The target is a cupin type-2 domain-containing protein from Nitrospira.

Target sequence: MRDSVATFTEASPMAVFDVGAQLESVRLQDPAQAEKDRTVILLKTESLRLIFRSFSEGASLPTHKAPGPITVQVLDGQIEFTAGTRTTPVRKGEVLALESGVPHSVKALSDSAILITVAVRPESS

Starting antibody Fv, numbered sequentially along each chain: VH: EVKLVESGGDLVKPGGSLKLSCAASGFTFSSNSMSWVRQTPDKRLEWVATIRSRGGYTYYPDSVKGRFTISRDNAKNTLYLQIDSLKSEDTAIYFCARDPSGKAMDYWGQGTSVTVSS VL: DIVMTQSPATLSVTPGDRVSLSCRASQTIFKFLHWYQQKSHESPRLLIKFADTLESGIPSRFSGSGSGSDFTLSINSVEPEDVGVYYCQNDLDNPSTFGGGTKLEIK

A model of the two together, with the target as the first chain:
Amino acid sequence: MRDSVATFTEASPMAVFDVGAQLESVRLQDPAQAEKDRTVILLKTESLRLIFRSFSEGASLPTHKAPGPITVQVLDGQIEFTAGTRTTPVRKGEVLALESGVPHSVKALSDSAILITVAVRPESS
Amino acid sequence: EVKLVESGGDLVKPGGSLKLSCAASGFTFSSNSMSWVRQTPDKRLEWVATIRSRGGYTYYPDSVKGRFTISRDNAKNTLYLQIDSLKSEDTAIYFCARDPSGKAMDYWGQGTSVTVSS
Amino acid sequence: DIVMTQSPATLSVTPGDRVSLSCRASQTIFKFLHWYQQKSHESPRLLIKFADTLESGIPSRFSGSGSGSDFTLSINSVEPEDVGVYYCQNDLDNPSTFGGGTKLEIK
Repeated sequence: MRDSVATFTEASPMAVFDVGAQLESVRLQDPAQAEKDRTVILLKTESLRLIFRSFSEGASLPTHKAPGPITVQVLDGQIEFTAGTRTTPVRKGEVLALESGVPHSVKALSDSAILITVAVRPESS
Repeated sequence: EVKLVESGGDLVKPGGSLKLSCAASGFTFSSNSMSWVRQTPDKRLEWVATIRSRGGYTYYPDSVKGRFTISRDNAKNTLYLQIDSLKSEDTAIYFCARDPSGKAMDYWGQGTSVTVSS
Repeated sequence: DIVMTQSPATLSVTPGDRVSLSCRASQTIFKFLHWYQQKSHESPRLLIKFADTLESGIPSRFSGSGSGSDFTLSINSVEPEDVGVYYCQNDLDNPSTFGGGTKLEIK
């Protein structure tokens, strides 16, 4: 089932996301219909984004920049995170934080799932 | 229902200035980011400015930065675009758009036409 | 800047046809991709946000798919009122950029 992207409104300033359900959805996919690398944007507001992403072993997110500082929480499996000249494994239960504007990439070392939080960088008038 | 009405488009000479307005109604203006998008004569779309709901943060592409100024008056439910140092490539229809999640523009006005010609 | 490339430039179809419009980004944009329809003499209208989420009030014959750099807008049975130009938009970072559009017309 496809999830709707949430945003905050005057009437709804709080949202709860069941990332465990997203993870179970990946695990329970019908093999004939399985989505190999799933990306779900859970929340996008003026200032905050939440992105769920799953990977098959060996899959990657190529080098890119985020519009602000990020965290990457590993929900399952293990990834290799590269930022600047540093490359490090990040395992289930660990959270990586990265400052704004640093180019980075992700490679899955096993079947993996991550939660990405982006604090969107303000720009002055 | 949601309504956005642009005004202030005109024929101007290169180097001139113009101020566009967008009157908003049918939603809580002060709770929404707003954007300007232009459509050039060849029908290409170009985002040119965004302002957050509280007005303290603005965003521009490099192509217009320093020449365009987006602003808003939340008490008057009005969005503005000041366009300075006009160039021929600024000739376009300028649309005002509501932008609740930042650049996913769910309602657009009818546009106002700006022509820059010698 | 992220370049958005749409193909084909023009697509001529018969009512009832299933059609697919392509949009390609010059780098990954995840699902920060939106689709707009512009009919003649009208302003653009949001159809699909975040690659695959149908906007409220849009007919269910429209759907979107894709992630990363390759995206598709599908119309499962084209109707005469679908004539117009379809634009994709990158919404990953500044600047937000649009594709050049695909014109859909009826034979």

All structures and effects on binding described here were computed, and none was measured by experiment.

## Step 1: light-chain F50M

The F50M variant's affinity was estimated to be close to that of the parent sequence, here the starting design. In CDR-L2, Phe50 had rested against target Val5, Ile41 and Lys44. Methionine lost Val5 but kept the others, suggesting that a flexible hydrophobic side chain could replace the ring. Phe50 was retained.

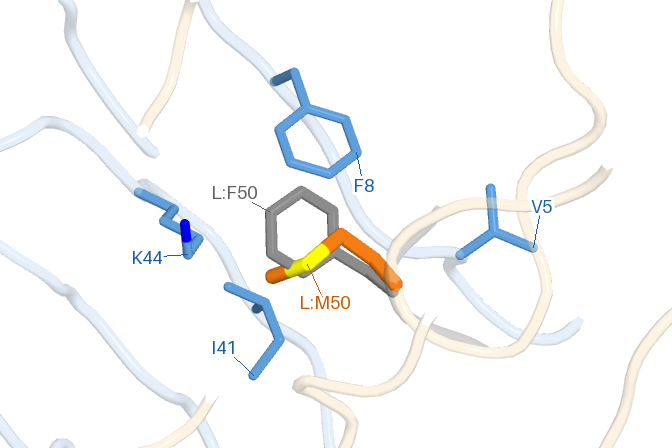
Light-chain F50M beside target Val5, Ile41 and Lys44, with the old side chain gray, the new one orange and target residues blue. Throughout, dashed lines are the polar contacts of just the one model drawn; the text goes by what most predictions agree on, which may be fewer bonds.

## Step 2: light-chain F32H

Of the parent sequence and the F32H variant, the parent was by far the better predicted binder. Phe32 in CDR-L1 had lain against target Ile41, Lys44, Arg49 and Ile51. With histidine, the complex could not be modelled reliably. A smaller, polar ring probably suited these isoleucines and long basic side chains poorly.

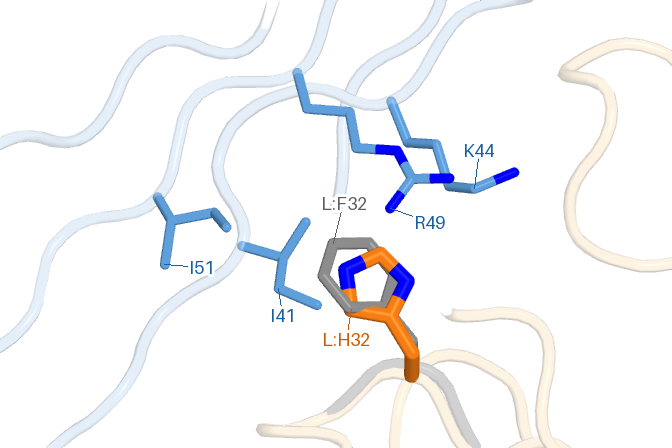
Light-chain F32H, laid onto the parent's pose, with target Ile41, Lys44, Arg49 and Ile51.

## Step 3: heavy-chain R52Y

In terms of predicted binding, R52Y made the binder superior to the parent sequence, and it was carried forward. In CDR-H2, tyrosine kept arginine's packing against target Glu46 but not its hydrogen bond to that residue's backbone. Heavy-chain Tyr59 gained contact with target Glu46 and Arg121, and heavy-chain Lys65 with target Glu123, while heavy-chain Ser53 and Ser101 lost hydrogen bonds. The benefit may have come from this resettling of the neighbors.

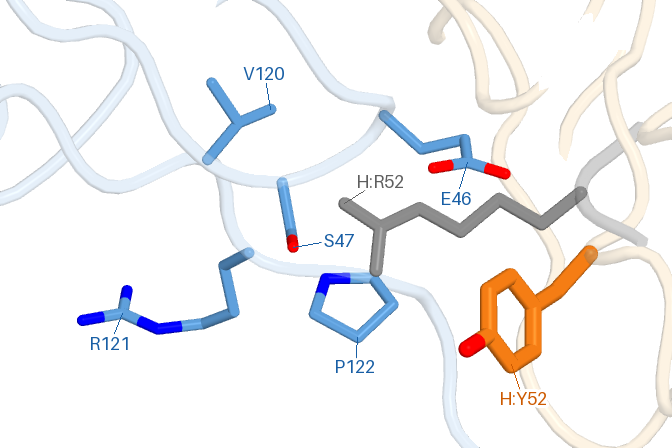
Heavy-chain R52Y with target Glu46, Ser47, Arg121 and Pro122.

## Step 4: heavy-chain S31D

S31D was computed to be roughly affinity-neutral and was not kept. Serine and aspartate at this CDR-H1 position both only grazed target Glu10, perhaps too lightly for the added negative charge to matter.

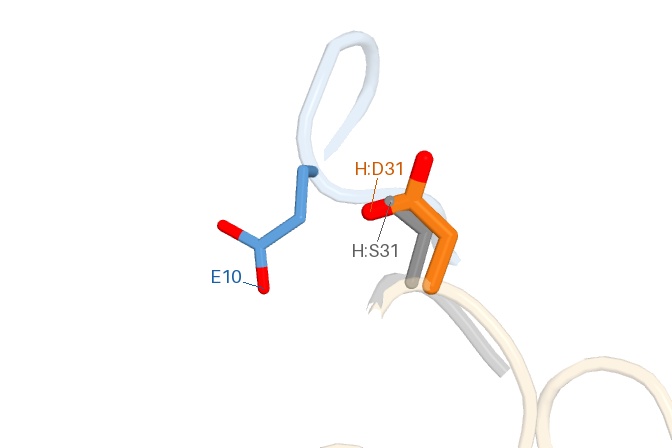
Heavy-chain S31D near target Glu10.

## Step 5: heavy-chain S101G

Once S101G was introduced, the modelled interaction strengthened, and the variant became the parent sequence. Ser101 in CDR-H3 had packed against target Thr7 and hydrogen-bonded to Thr7, Phe8 and Glu46. Glycine kept only the backbone bond to Thr7, while light-chain Thr53 reached target Asp3. Direct contacts did not explain the gain; removing the side chain may have let the loop sit more comfortably.

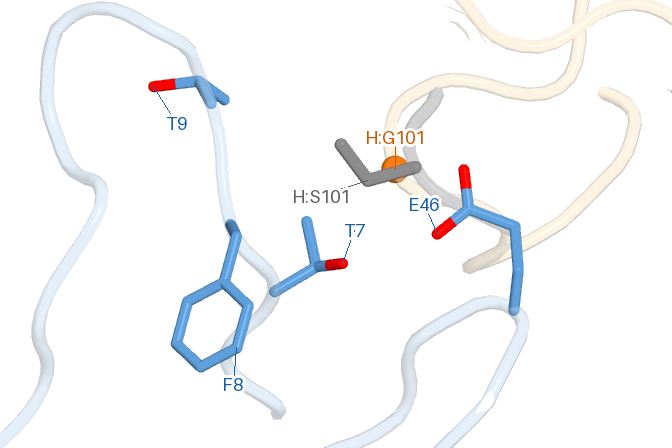
Heavy-chain S101G with target Thr7, Phe8 and Glu46.

## Step 6: light-chain F30Y and F32S

The variant with F30Y and F32S showed greatly reduced predicted binding, and no dependable binding mode emerged. In CDR-L1, Phe30 had covered target Thr39, Ile51, Leu61 and Ile116, with Phe32 on the adjoining patch. Adding a hydroxyl to one ring and removing the other probably disrupted this largely hydrophobic packing, although the two effects could not be separated.

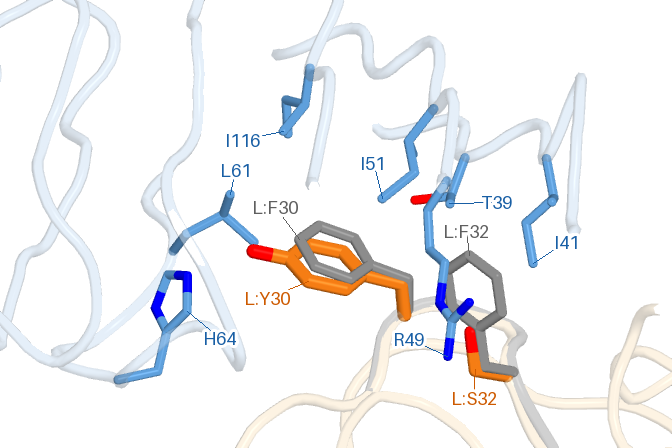
Light-chain F30Y and F32S, laid onto the parent's pose, with target Thr39, Ile41, Ile51, Leu61 and Ile116.

## Step 7: light-chain F50Y and T53S

With F50Y and T53S, affinity was estimated to be lower than that of the parent sequence. In CDR-L2, Tyr50 still met target Val5 and Lys44 but lost Ile41, and Ser53 lacked threonine's steady contact with target Asp3. Light-chain Asp91 also stopped packing against target Lys44. Either substitution could have been responsible.

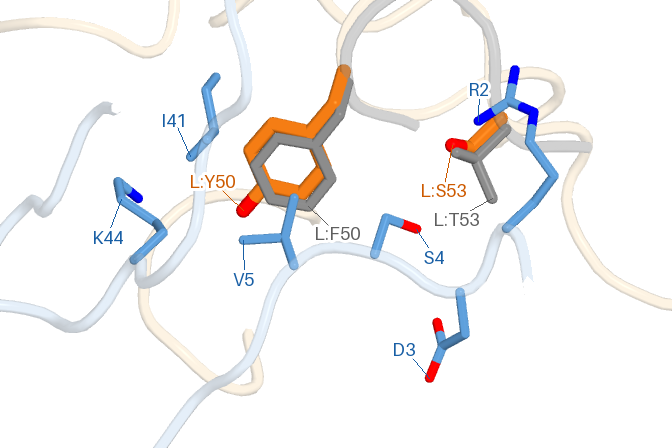
Light-chain F50Y and T53S with target Asp3, Val5, Ile41 and Lys44.

## Step 8: light-chain T53I

Neither the T53I variant nor the parent sequence was clearly the better predicted binder, so Thr53 stayed. Isoleucine leaned on target Asp3 as threonine had, suggesting that this contact did not need a hydroxyl.

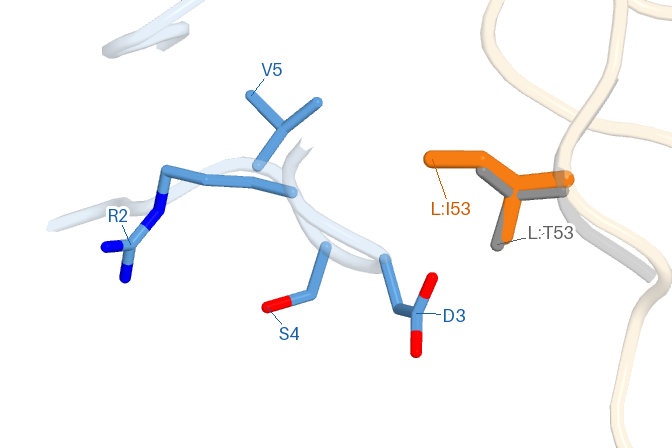
Light-chain T53I with target Arg2, Asp3 and Val5.

## Step 9: heavy-chain G101I

G101I presumably made the binder far inferior to the parent sequence. Isoleucine pressed against target Thr45 and Glu46, but glycine's backbone bond to target Thr7 was gone. Heavy-chain Ser33 lost its packing on target Glu46, and heavy-chain Tyr60 and Lys65 theirs on target Glu123. A bulky, branched side chain probably displaced the loop, consistent with glycine's advantage over serine.

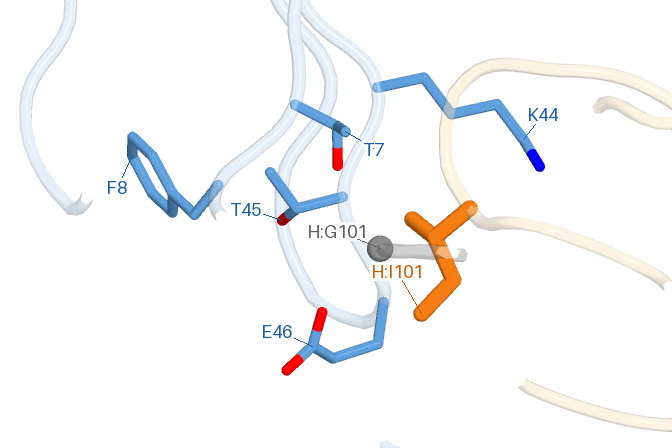
Heavy-chain G101I with target Thr7, Thr45 and Glu46.

## Step 10: heavy-chain G101A and light-chain F50Y

Together, G101A and F50Y were predicted to be affinity-reducing. The backbone of heavy-chain Ala101 bonded to target Lys44 instead of Thr7, and light-chain Tyr50 again missed target Ile41. The heavy-chain packing lost in step 9 was lost here too, hinting that even a methyl group was awkward, but neither substitution was tested alone.

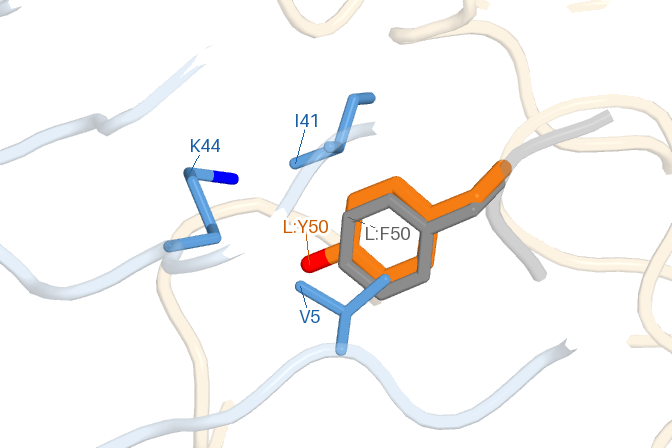
Light-chain F50Y with target Val5, Ile41 and Lys44.

## Step 11: heavy-chain Y52F

After Y52F, the modelled interaction persisted largely unaltered, and tyrosine was retained. In the current parent sequence, Tyr52 packed against target Glu46 and hydrogen-bonded to Ser47. Phenylalanine gave up that bond but contacted Glu46, Ser47 and Pro122. The ring therefore seemed to matter more than its hydroxyl.

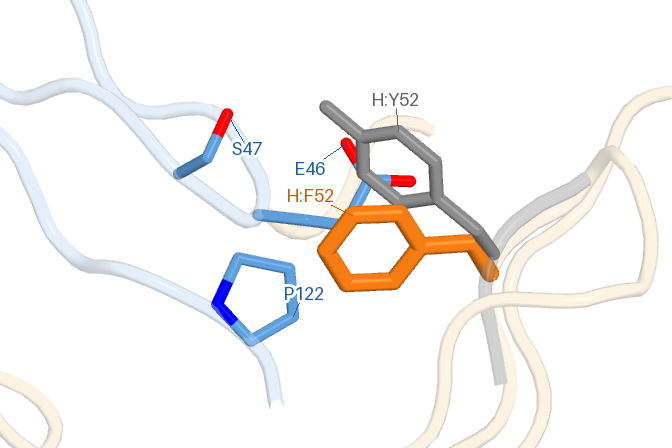
Heavy-chain Y52F with target Glu46, Ser47 and Pro122.

## Step 12: heavy-chain K103P

The K103P variant showed reduced binding in the prediction. Lys103 in CDR-H3 had formed a salt bridge with target Asp3, hydrogen-bonded to the Val5 backbone and lain along Val5 and Thr7. Proline merely brushed Thr7, probably lacking both the reach and the charge to hold the target's N-terminal segment.

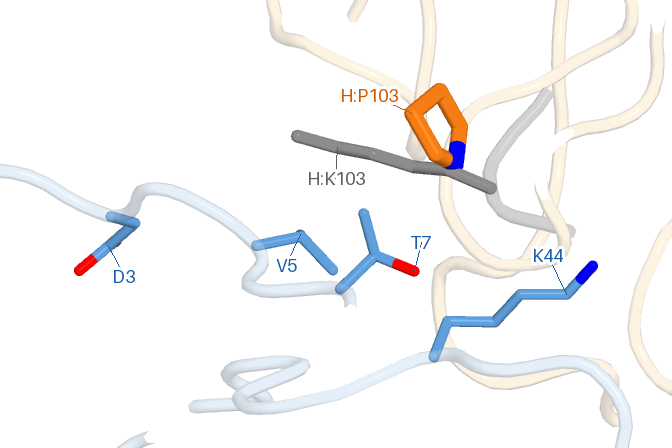
Heavy-chain K103P with target Asp3, Val5 and Thr7.

## Step 13: light-chain K49Y

The K49Y variant's affinity was estimated to be below that of the parent sequence. This framework lysine had also formed a salt bridge with target Asp3, whereas tyrosine found no lasting contact. Heavy-chain Lys103 lost its own bridge to Asp3, and heavy-chain Gly101 its bond to target Thr7, suggesting that the lysines secured this segment together.

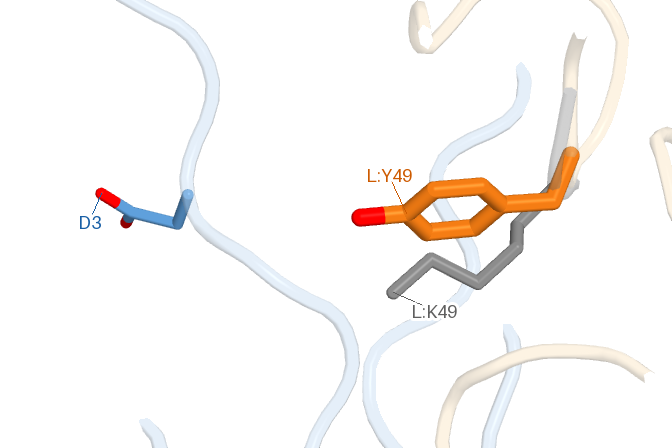
Light-chain K49Y near target Asp3.

## Step 14: light-chain K31I

Between the parent sequence and the K31I variant, the predictions strongly favored the parent. Lys31 in CDR-L1 had lain against target Thr39 and Ile41, and the isoleucine variant could not be placed on the target with confidence. That packing alone did not explain so large an effect; lysine's length or charge may have mattered.

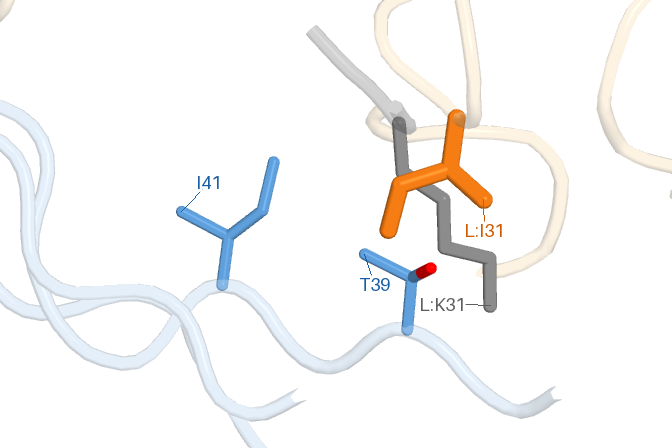
Light-chain K31I, laid onto the parent's pose, with target Thr39 and Ile41.

## Step 15: light-chain F50E and D93F

F50E with D93F was expected to make the binder far inferior to the parent sequence. Glu50 kept only target Val5, losing Ile41 and Lys44. In CDR-L3, Phe93 extended aspartate's contact with target Pro67 to Ala66, Val118 and Val120, but heavy-chain Ser33 lost its hold on target Glu46. Placing a carboxylate at a hydrophobic site was a plausible cause, though Phe93 could also have shifted the binder.

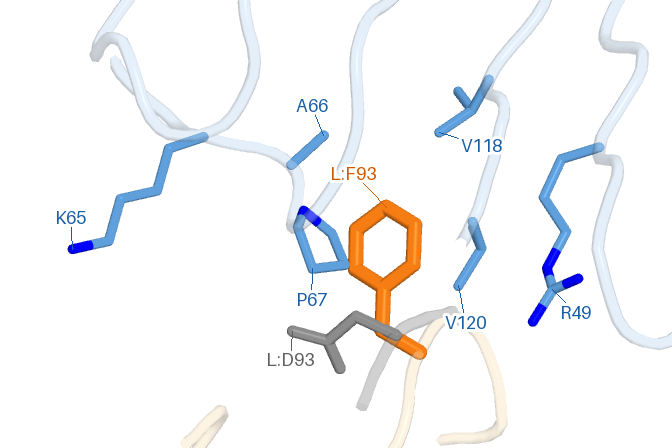
Light-chain D93F with target Ala66, Pro67, Val118 and Val120.

## Step 16: light-chain L92W and P95Y

The combination of L92W and P95Y in CDR-L3 was computed to be affinity-enhancing and was kept. Trp92 preserved leucine's backbone bond to target Arg49, added a hydrogen bond to the target Lys65 backbone, and covered Ile51, Ala66, Pro67 and Val118. Tyr95 hydrogen-bonded to target Glu123, where proline had made no stable contact. Heavy-chain Tyr52 and Ser53 also gained bonds to target Glu46, although some heavy-chain packing on target Arg121 and Glu123 was lost. Both substitutions plausibly helped, but their shares were unknown.

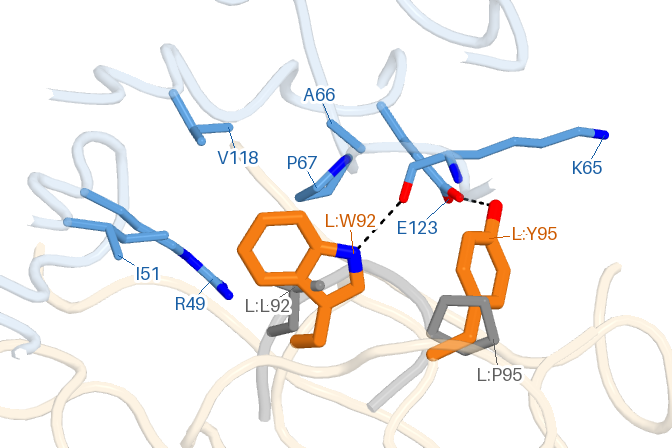
Light-chain L92W and P95Y with target Arg49, Ile51, Lys65, Pro67, Val118 and Glu123.

## What the predictions favored

The best design carried heavy-chain R52Y and S101G with light-chain L92W and P95Y. Its interface was modelled with confidence, and its predicted binding was far better than that of the starting design.

Final sequence: VH: EVKLVESGGDLVKPGGSLKLSCAASGFTFSSNSMSWVRQTPDKRLEWVATIYSRGGYTYYPDSVKGRFTISRDNAKNTLYLQIDSLKSEDTAIYFCARDPGGKAMDYWGQGTSVTVSS VL: DIVMTQSPATLSVTPGDRVSLSCRASQTIFKFLHWYQQKSHESPRLLIKFADTLESGIPSRFSGSGSGSDFTLSINSVEPEDVGVYYCQNDWDNYSTFGGGTKLEIK

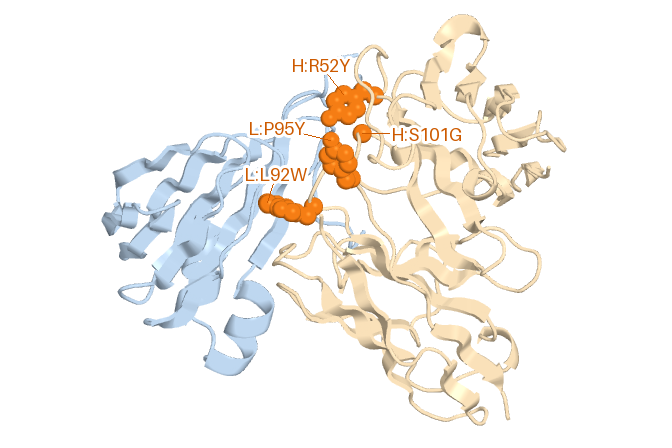
The final complex, with the target pale blue, the binder pale orange and side chains that differ from the start as orange spheres.

On the light chain, the predictions favored Phe30 and Phe32 over the target surface around Ile41, Ile51, Leu61 and Ile116, with Lys31 between them. Position 50 accepted phenylalanine or methionine, both of which reached target Ile41. Trp92 over target Pro67 and Val118 was favored together with Tyr95 at target Glu123. Light-chain Asp91, never varied, paired with target Lys44.

On the heavy chain, they favored an aromatic ring at position 52 against target Glu46, flanked by hydrogen bonds from the binder's Ser33 and Ser53, and glycine at 101. Target Asp3 called for positive charge from both heavy-chain Lys103 and light-chain Lys49. Heavy-chain 31 and light-chain 53 each tolerated a substitution without predicted gain.

The changes to avoid were polar replacements in the CDR-L1 aromatic pair, bulk at heavy-chain 101, and loss of the lysines at light-chain 31 and 49 or heavy-chain 103. Tyrosine and glutamate at light-chain 50 were also suspect, although they were tested only alongside other substitutions.